# Reading a nanobody interface on a MerR-type domain

A histidine sat midway along a helix of the target, with a lysine and an arginine to one side and a serine and an isoleucine to the other. The target was an HTH merR-type domain-containing protein from Pseudomonas, possibly just one domain of it, and the binder was a nanobody. All structures and outcomes here were computed, and none was measured.

Target sequence: MYIGEAARLSATTIKTIRHYESIGLLAPAPRQGKYRVYDQHAVELLILIKCAQKLGFTLREMQALMAGGQTSREGIRAAIAAKGAQVQQRIDELQRQLAELHAFDASLQQVPDSCFHL

Starting nanobody: QVQLVESGGGLAKPGGSLRLSCVATGTISSLNEMGWYRQAPGKDRELVAEINFRGSTIYADSVKGRFTISRDDAKNAVYLQMSDLKSEDTAVYYCNIFQSDEELPLGEVEDYWGQGTRVTVSS

Backbone model:
Amino acid sequence: MYIGEAARLSATTIKTIRHYESIGLLAPAPRQGKYRVYDQHAVELLILIKCAQKLGFTLREMQALMAGGQTSREGIRAAIAAKGAQVQQRIDELQRQLAELHAFDASLQQVPDSCFHL
Amino acid sequence: QVQLVESGGGLAKPGGSLRLSCVATGTISSLNEMGWYRQAPGKDRELVAEINFRGSTIYADSVKGRFTISRDDAKNAVYLQMSDLKSEDTAVYYCNIFQSDEELPLGEVEDYWGQGTRVTVSS
Repeated sequence: MYIGEAARLSATTIKTIRHYESIGLLAPAPRQGKYRVYDQHAVELLILIKCAQKLGFTLREMQALMAGGQTSREGIRAAIAAKGAQVQQRIDELQRQLAELHAFDASLQQVPDSCFHL
Repeated sequence: QVQLVESGGGLAKPGGSLRLSCVATGTISSLNEMGWYRQAPGKDRELVAEINFRGSTIYADSVKGRFTISRDDAKNAVYLQMSDLKSEDTAVYYCNIFQSDEELPLGEVEDYWGQGTRVTVSS
């Protein structure tokens, strides 16, 4: 299939597909004459890239995972685990912030109302 | 944020030449494509030429052999040398930068456009 159909099937743009090829996230598509030709594997990869985007993977993280040429189950599972640890750190930080807000609110409840009229 | 300023448009006669320039200000990623698009009255905007950060180029079939795109990374500039101009080249020409950053999430591609420069080819 040509680039226009690949963009449509993956719900992305021709410009994005060309960009992904230029930065090495996708292998250069084989040509048939002057046109690039994409297969179903290329479309599935574009959809996977969109899914990885939603999960907060950076371009560098995806390039490292895909540059191995052999995207092993072990490599994918390690990348998921690393991303999960990053997300857990953000959760822990937000939980600490929430605890600080609760503590501050509790300190205000111990202050007499007369302190707030000034 | 990236701002694009085009120059070099104007009136030309058939067979003539013009050189379009576009200078970018702001933060330009090393992972980019720079390009020129055009829009004739009543038509959709179309790709004219594109050059990526590695120097690889793409041209529309209608301009191959007549137009040459180049870039100058020291000036953050992209150029379109137009030769053998034809009446069908009459359009507003837009500069474009499309970029991403290795440390940002994949969905943070940036698509910047200039305001356009008019090219008119008439006898």

Numbering runs sequentially along each chain and follows no antibody scheme. The histidine was target H19, and all three of the nanobody's CDR loops met its helix. CDR3 also reached a second region, from target I49 to M62.

## The H19 helix and its charged surroundings

The first trial combined N52S in CDR2 with S100K in CDR3. Binder N52 had rested against target S22, while binder S100 had packed against and hydrogen-bonded to target H19. The variant was a poorer predicted binder than the starting design and had no reliable pose. A long, charged lysine may have fitted badly where a small hydroxyl met the histidine, but the mutations could not be judged separately.

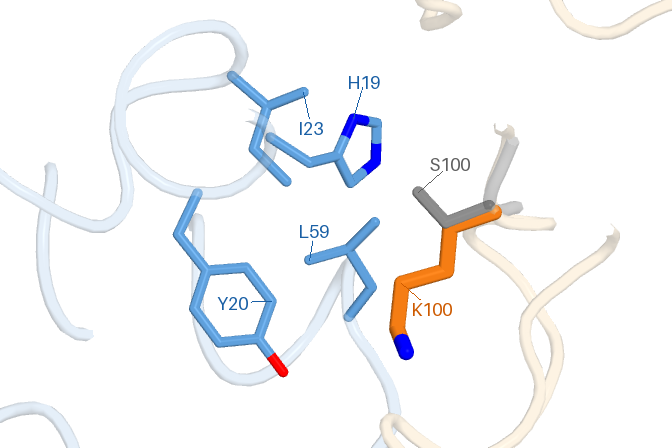
S100K is shown near target H19, Y20, I23 and L59, with the old side chain gray, the new one orange and target residues blue. Only one of the repeated predictions is pictured each time, with dashes for its possible hydrogen bonds; only those that persist from model to model count as bonds in the text.

The next trial made E103Y in CDR3, where the glutamate had lain against target R60 and formed a salt bridge with it. Predicted binding was about the same, so the starting design stayed. The tyrosine packed against R60 and hydrogen-bonded to it, perhaps compensating for the charge pair. Elsewhere, binder Y37 and L104 lost hydrogen bonds to target R18 and L59 respectively, and binder E102 stopped packing on R60.

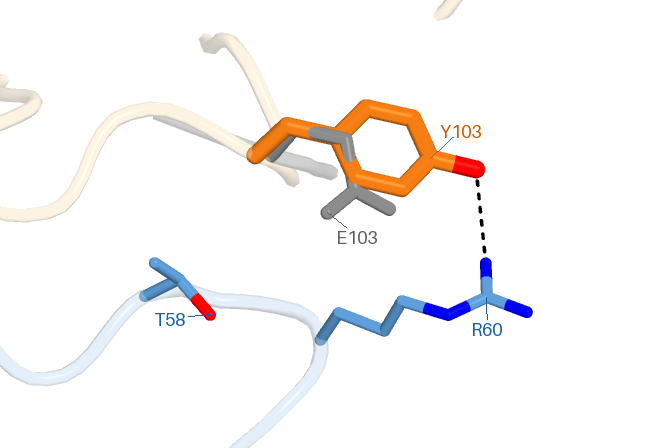
E103Y is shown beside target T58 and R60.

E33I and E103D followed together. Binder E33, in CDR1, had hydrogen-bonded to target H19 and S22 and leaned on the histidine, while binder E103 had paired with target R60. The pair was predicted to weaken binding, and the variant could not be placed with confidence. Isoleucine cannot make side-chain hydrogen bonds and aspartate has less reach than glutamate, so either could have contributed.

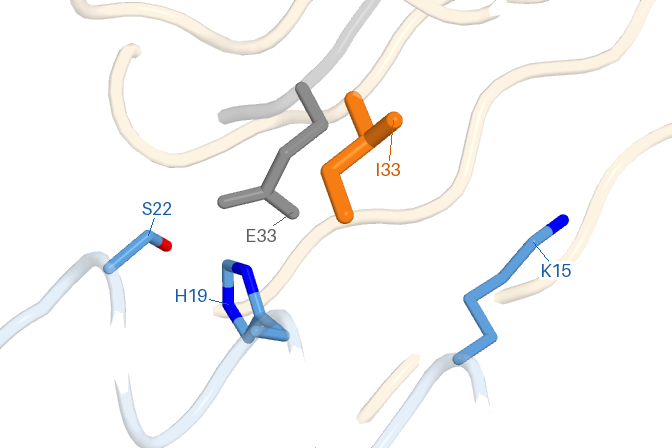
E33I is shown with target K15, H19 and S22.

D111W replaced a CDR3 aspartate that had formed a salt bridge with target K15. This variant was predicted to bind worse, and no dependable pose emerged. A bulky, neutral ring was probably a poor substitute for a carboxylate beside the lysine.

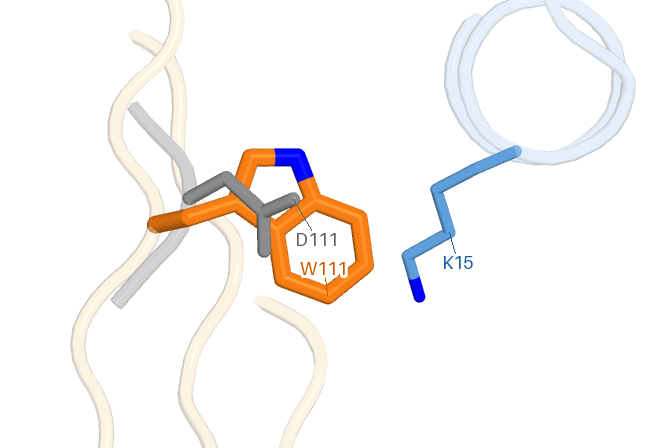
D111W is shown next to target K15.

## CDR2 and the middle of CDR3

One trial paired I58V with L104M. Binder I58, in CDR2, had only grazed target R18 and R36, and binder L104, in CDR3, had made a backbone hydrogen bond with target L59. Predicted binding was essentially unchanged, and neither mutation was kept. The valine made no lasting contact, the methionine merely brushed target F57, T58 and L59, and binder Y37 lost its bond to target R18. Neither original side chain had been much engaged, which may explain the tolerance.

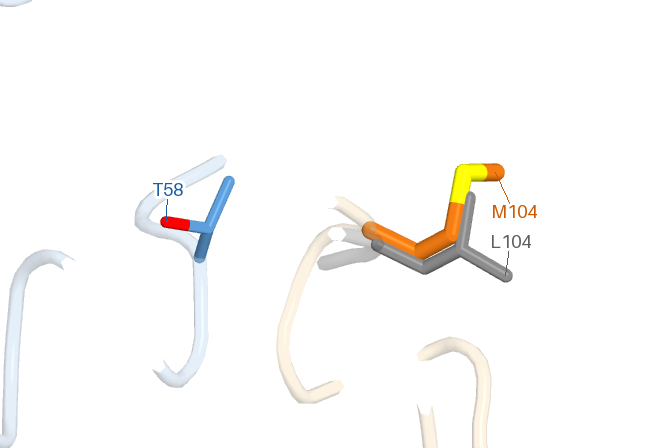
L104M is shown near target T58.

L106V shortened a CDR3 leucine that had packed against target Q53, T58, L59 and M62, its backbone bonded to that of target F57. Predicted binding was much stronger, and this became the best design so far. The valine kept the backbone bond and, although it left T58, packed against target I49, A52, Q53, F57, L59 and M62. The compact, branched side chain apparently seated better in this largely hydrophobic pocket. Elsewhere, binder N52 switched from packing to hydrogen bonding with target S22, and binder E103 stopped packing on target R60.

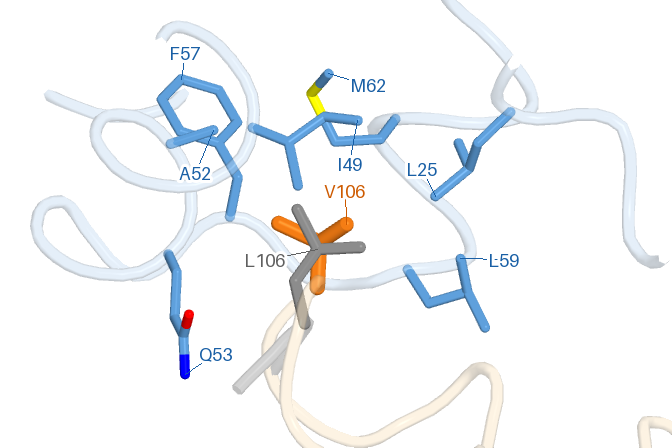
L106V is shown among target L25, I49, A52, Q53, F57, L59 and M62.

R54T and L104Y were then made on the V106 design. Binder R54, in CDR2, had by now only a marginal contact with target S22, and binder L104 still bonded to the backbone of target L59. The result was a poorer predicted binder. The threonine had no steady partner, the tyrosine preserved the backbone bond, and binder N52 reverted from hydrogen bonding to packing on S22. These small shifts did not clearly explain the decline.

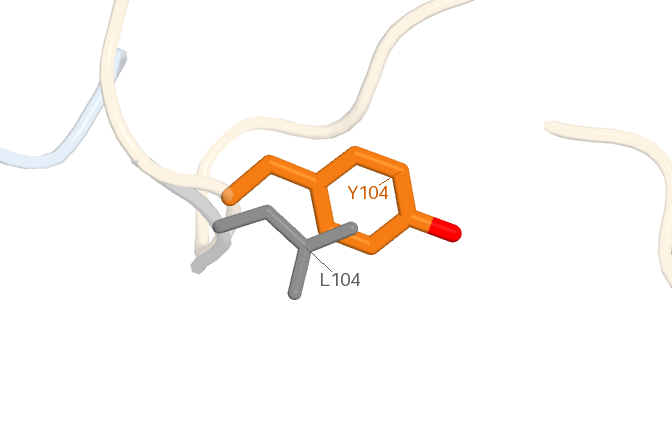
L104Y is shown, with no target residue near enough to be drawn.

## The basic residues K15, R18, R36 and R60

N96Y changed a CDR3 asparagine that had hydrogen-bonded to target K15. It was predicted to weaken binding sharply. The tyrosine hardly reached the lysine, binder D111 lost its salt bridge to it, and binder N52 lost its bond to target S22. The large ring seems to have disturbed the polar arrangement around K15 beyond its own position.

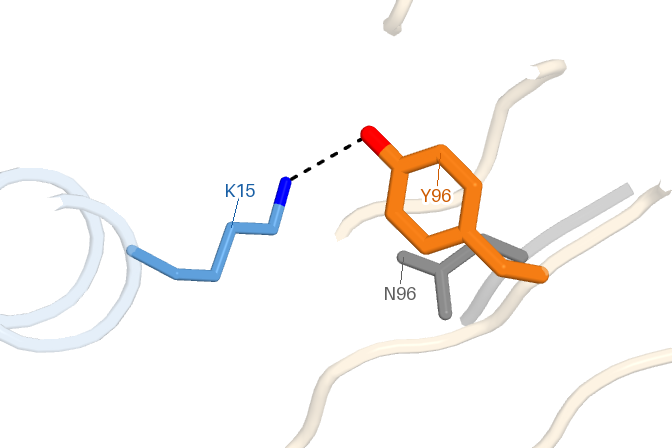
N96Y is shown beside target K15.

The following trial introduced I58E and E108D. Binder I58 had skimmed target R18 and R36, and binder E108, in CDR3, had been at the edge of contact with target Q53. This variant was a better predicted binder, and both mutations joined V106 in the best design so far. Binder E58 formed salt bridges with both arginines, while binder D108 and the backbone of binder G107 hydrogen-bonded to Q53. Binder E33 also gained packing on target S22, as did binder D111 on target K15. An acid suited the arginines, and the shorter aspartate may have lined up better with the glutamine, but neither mutation was tested alone.

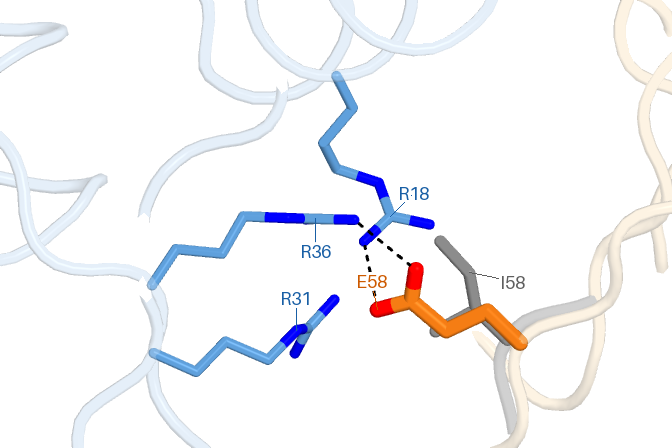
I58E is shown with target R18, R31 and R36.

N52T came with E102P. Binder N52 had hydrogen-bonded to target S22. Binder E102, in CDR3, had made backbone hydrogen bonds with target L59 and R60, along with packing and a salt bridge to R60. Predicted binding stayed about level, and the pair was not carried forward. The threonine scarcely met S22, while the proline gave up the salt bridge but retained the backbone bonds and packing. This suggested that the backbone at 102 mattered more than the charge.

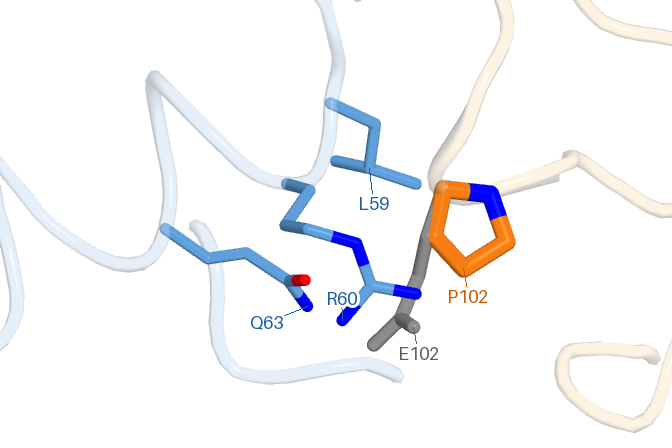
E102P is shown near target L59, R60 and Q63.

## From K15 to I23 along the helix

L31I exchanged a CDR1 leucine, which had packed against target I23, for its isomer. The variant was predicted to bind far worse and had no trustworthy pose. Since size and hydrophobicity were conserved, shape was the likely cause: isoleucine branches nearer the backbone and may have altered the loop or its fit against I23.

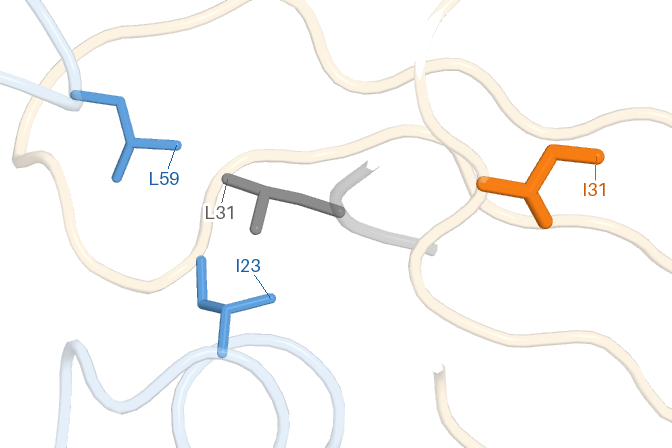
L31I is shown near target I23 and L59, with the variant laid onto the earlier design's pose.

D111Y returned to the binder aspartate, which now both packed against target K15 and formed a salt bridge with it. Predicted binding was weaker. The tyrosine found no stable contact, and although binder E50 picked up a salt bridge to K15, binder N96 lost its hydrogen bond there. Target S22 also lost its packing with binder E33 and its bond to binder N52. As with tryptophan, an aromatic ring apparently could not stand in for the small acid.

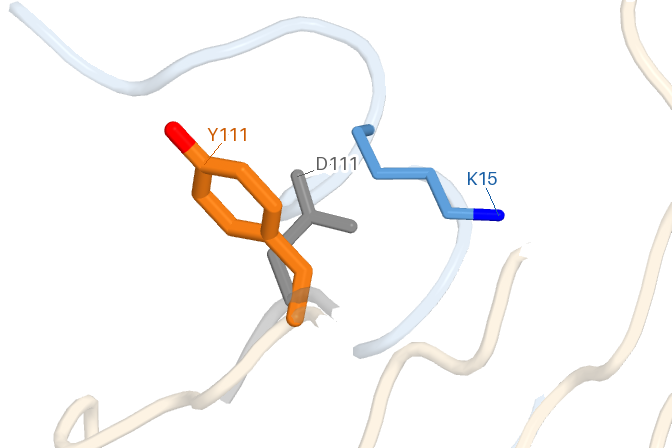
D111Y is shown beside target K15.

Another trial combined L31I with S100P. Binder L31 had rested on target I23, and binder S100 had packed and hydrogen-bonded with target H19. This was a much poorer predicted binder, with no reliable placement. Proline removed the serine's hydroxyl, but L31I alone had already caused a large drop, so the proline's own effect remained unknown.

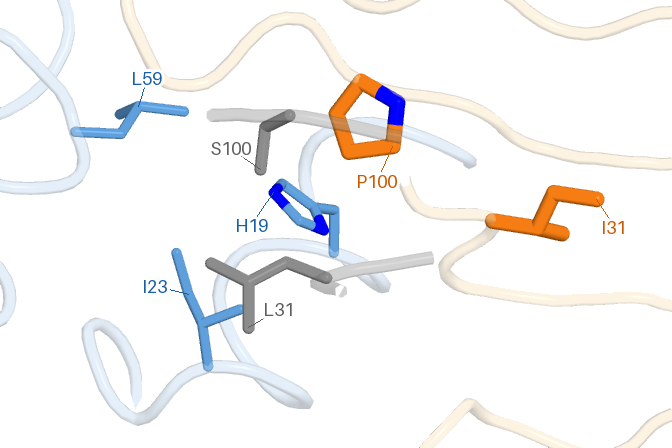
S100P and L31I are shown with target H19, I23 and L59.

## The packing residues of CDR3

L104Y was next combined with V106A. Binder L104 had bonded to the backbone of target L59, and binder V106 had filled the pocket lined by target I49, A52, Q53, L59 and M62. Predicted binding was far weaker. Both positions kept their backbone bonds, but the alanine packed only against M62, and binder G107 lost its bond to Q53. An underfilled pocket was a plausible cause, although L104Y had also appeared in an earlier weaker variant and could have shared the blame.

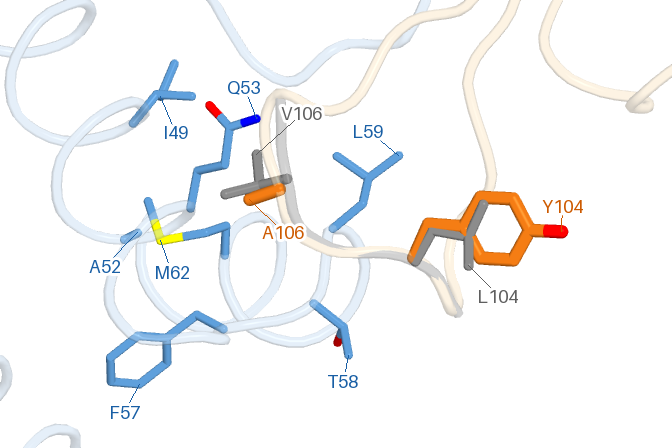
V106A and L104Y are shown with target I49, A52, Q53, F57, T58, L59 and M62.

F98P replaced a CDR3 phenylalanine that had lain across target K15, T16 and H19. The mutation was predicted to weaken binding greatly, and the pose became uncertain. Proline probably removed a broad packing surface while also constraining the loop's backbone.

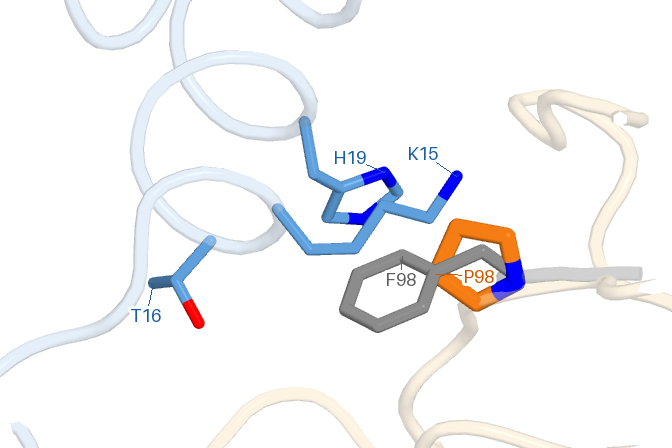
F98P is shown near target K15, T16 and H19.

## The interface as a whole

The best design overall carried I58E, L106V and E108D. It was predicted to bind far better than the starting nanobody, with moderate confidence in the modelled interface.

Final nanobody: QVQLVESGGGLAKPGGSLRLSCVATGTISSLNEMGWYRQAPGKDRELVAEINFRGSTEYADSVKGRFTISRDDAKNAVYLQMSDLKSEDTAVYYCNIFQSDEELPVGDVEDYWGQGTRVTVSS

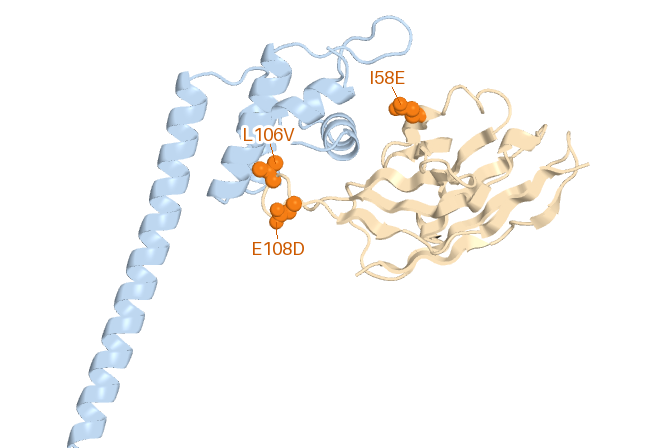
The whole final complex is shown with the target pale blue, the binder pale orange and the side chains that differ from the start as orange spheres.

The predictions favored a compact hydrophobic side chain at binder 106, in the pocket between target I49 and M62, where valine did better than leucine and alanine appeared too small. Along the H19 helix, they favored keeping binder L31 against target I23 and binder F98 across target K15, T16 and H19. Target K15 was best served by the small polar pair of binder N96 and D111. Binder E33 and S100 supplied hydrogen bonds to H19, though neither was changed alone.

Acids at binder 58, facing target R18 and R36, and 108, facing target Q53, were favored as a glutamate and aspartate pair. Near target R60, either binder 102 or 103 could lose its charge with little predicted effect. The changes to avoid, on these predictions, were aromatic rings at binder 96 or 111, isoleucine at 31 and proline at 98.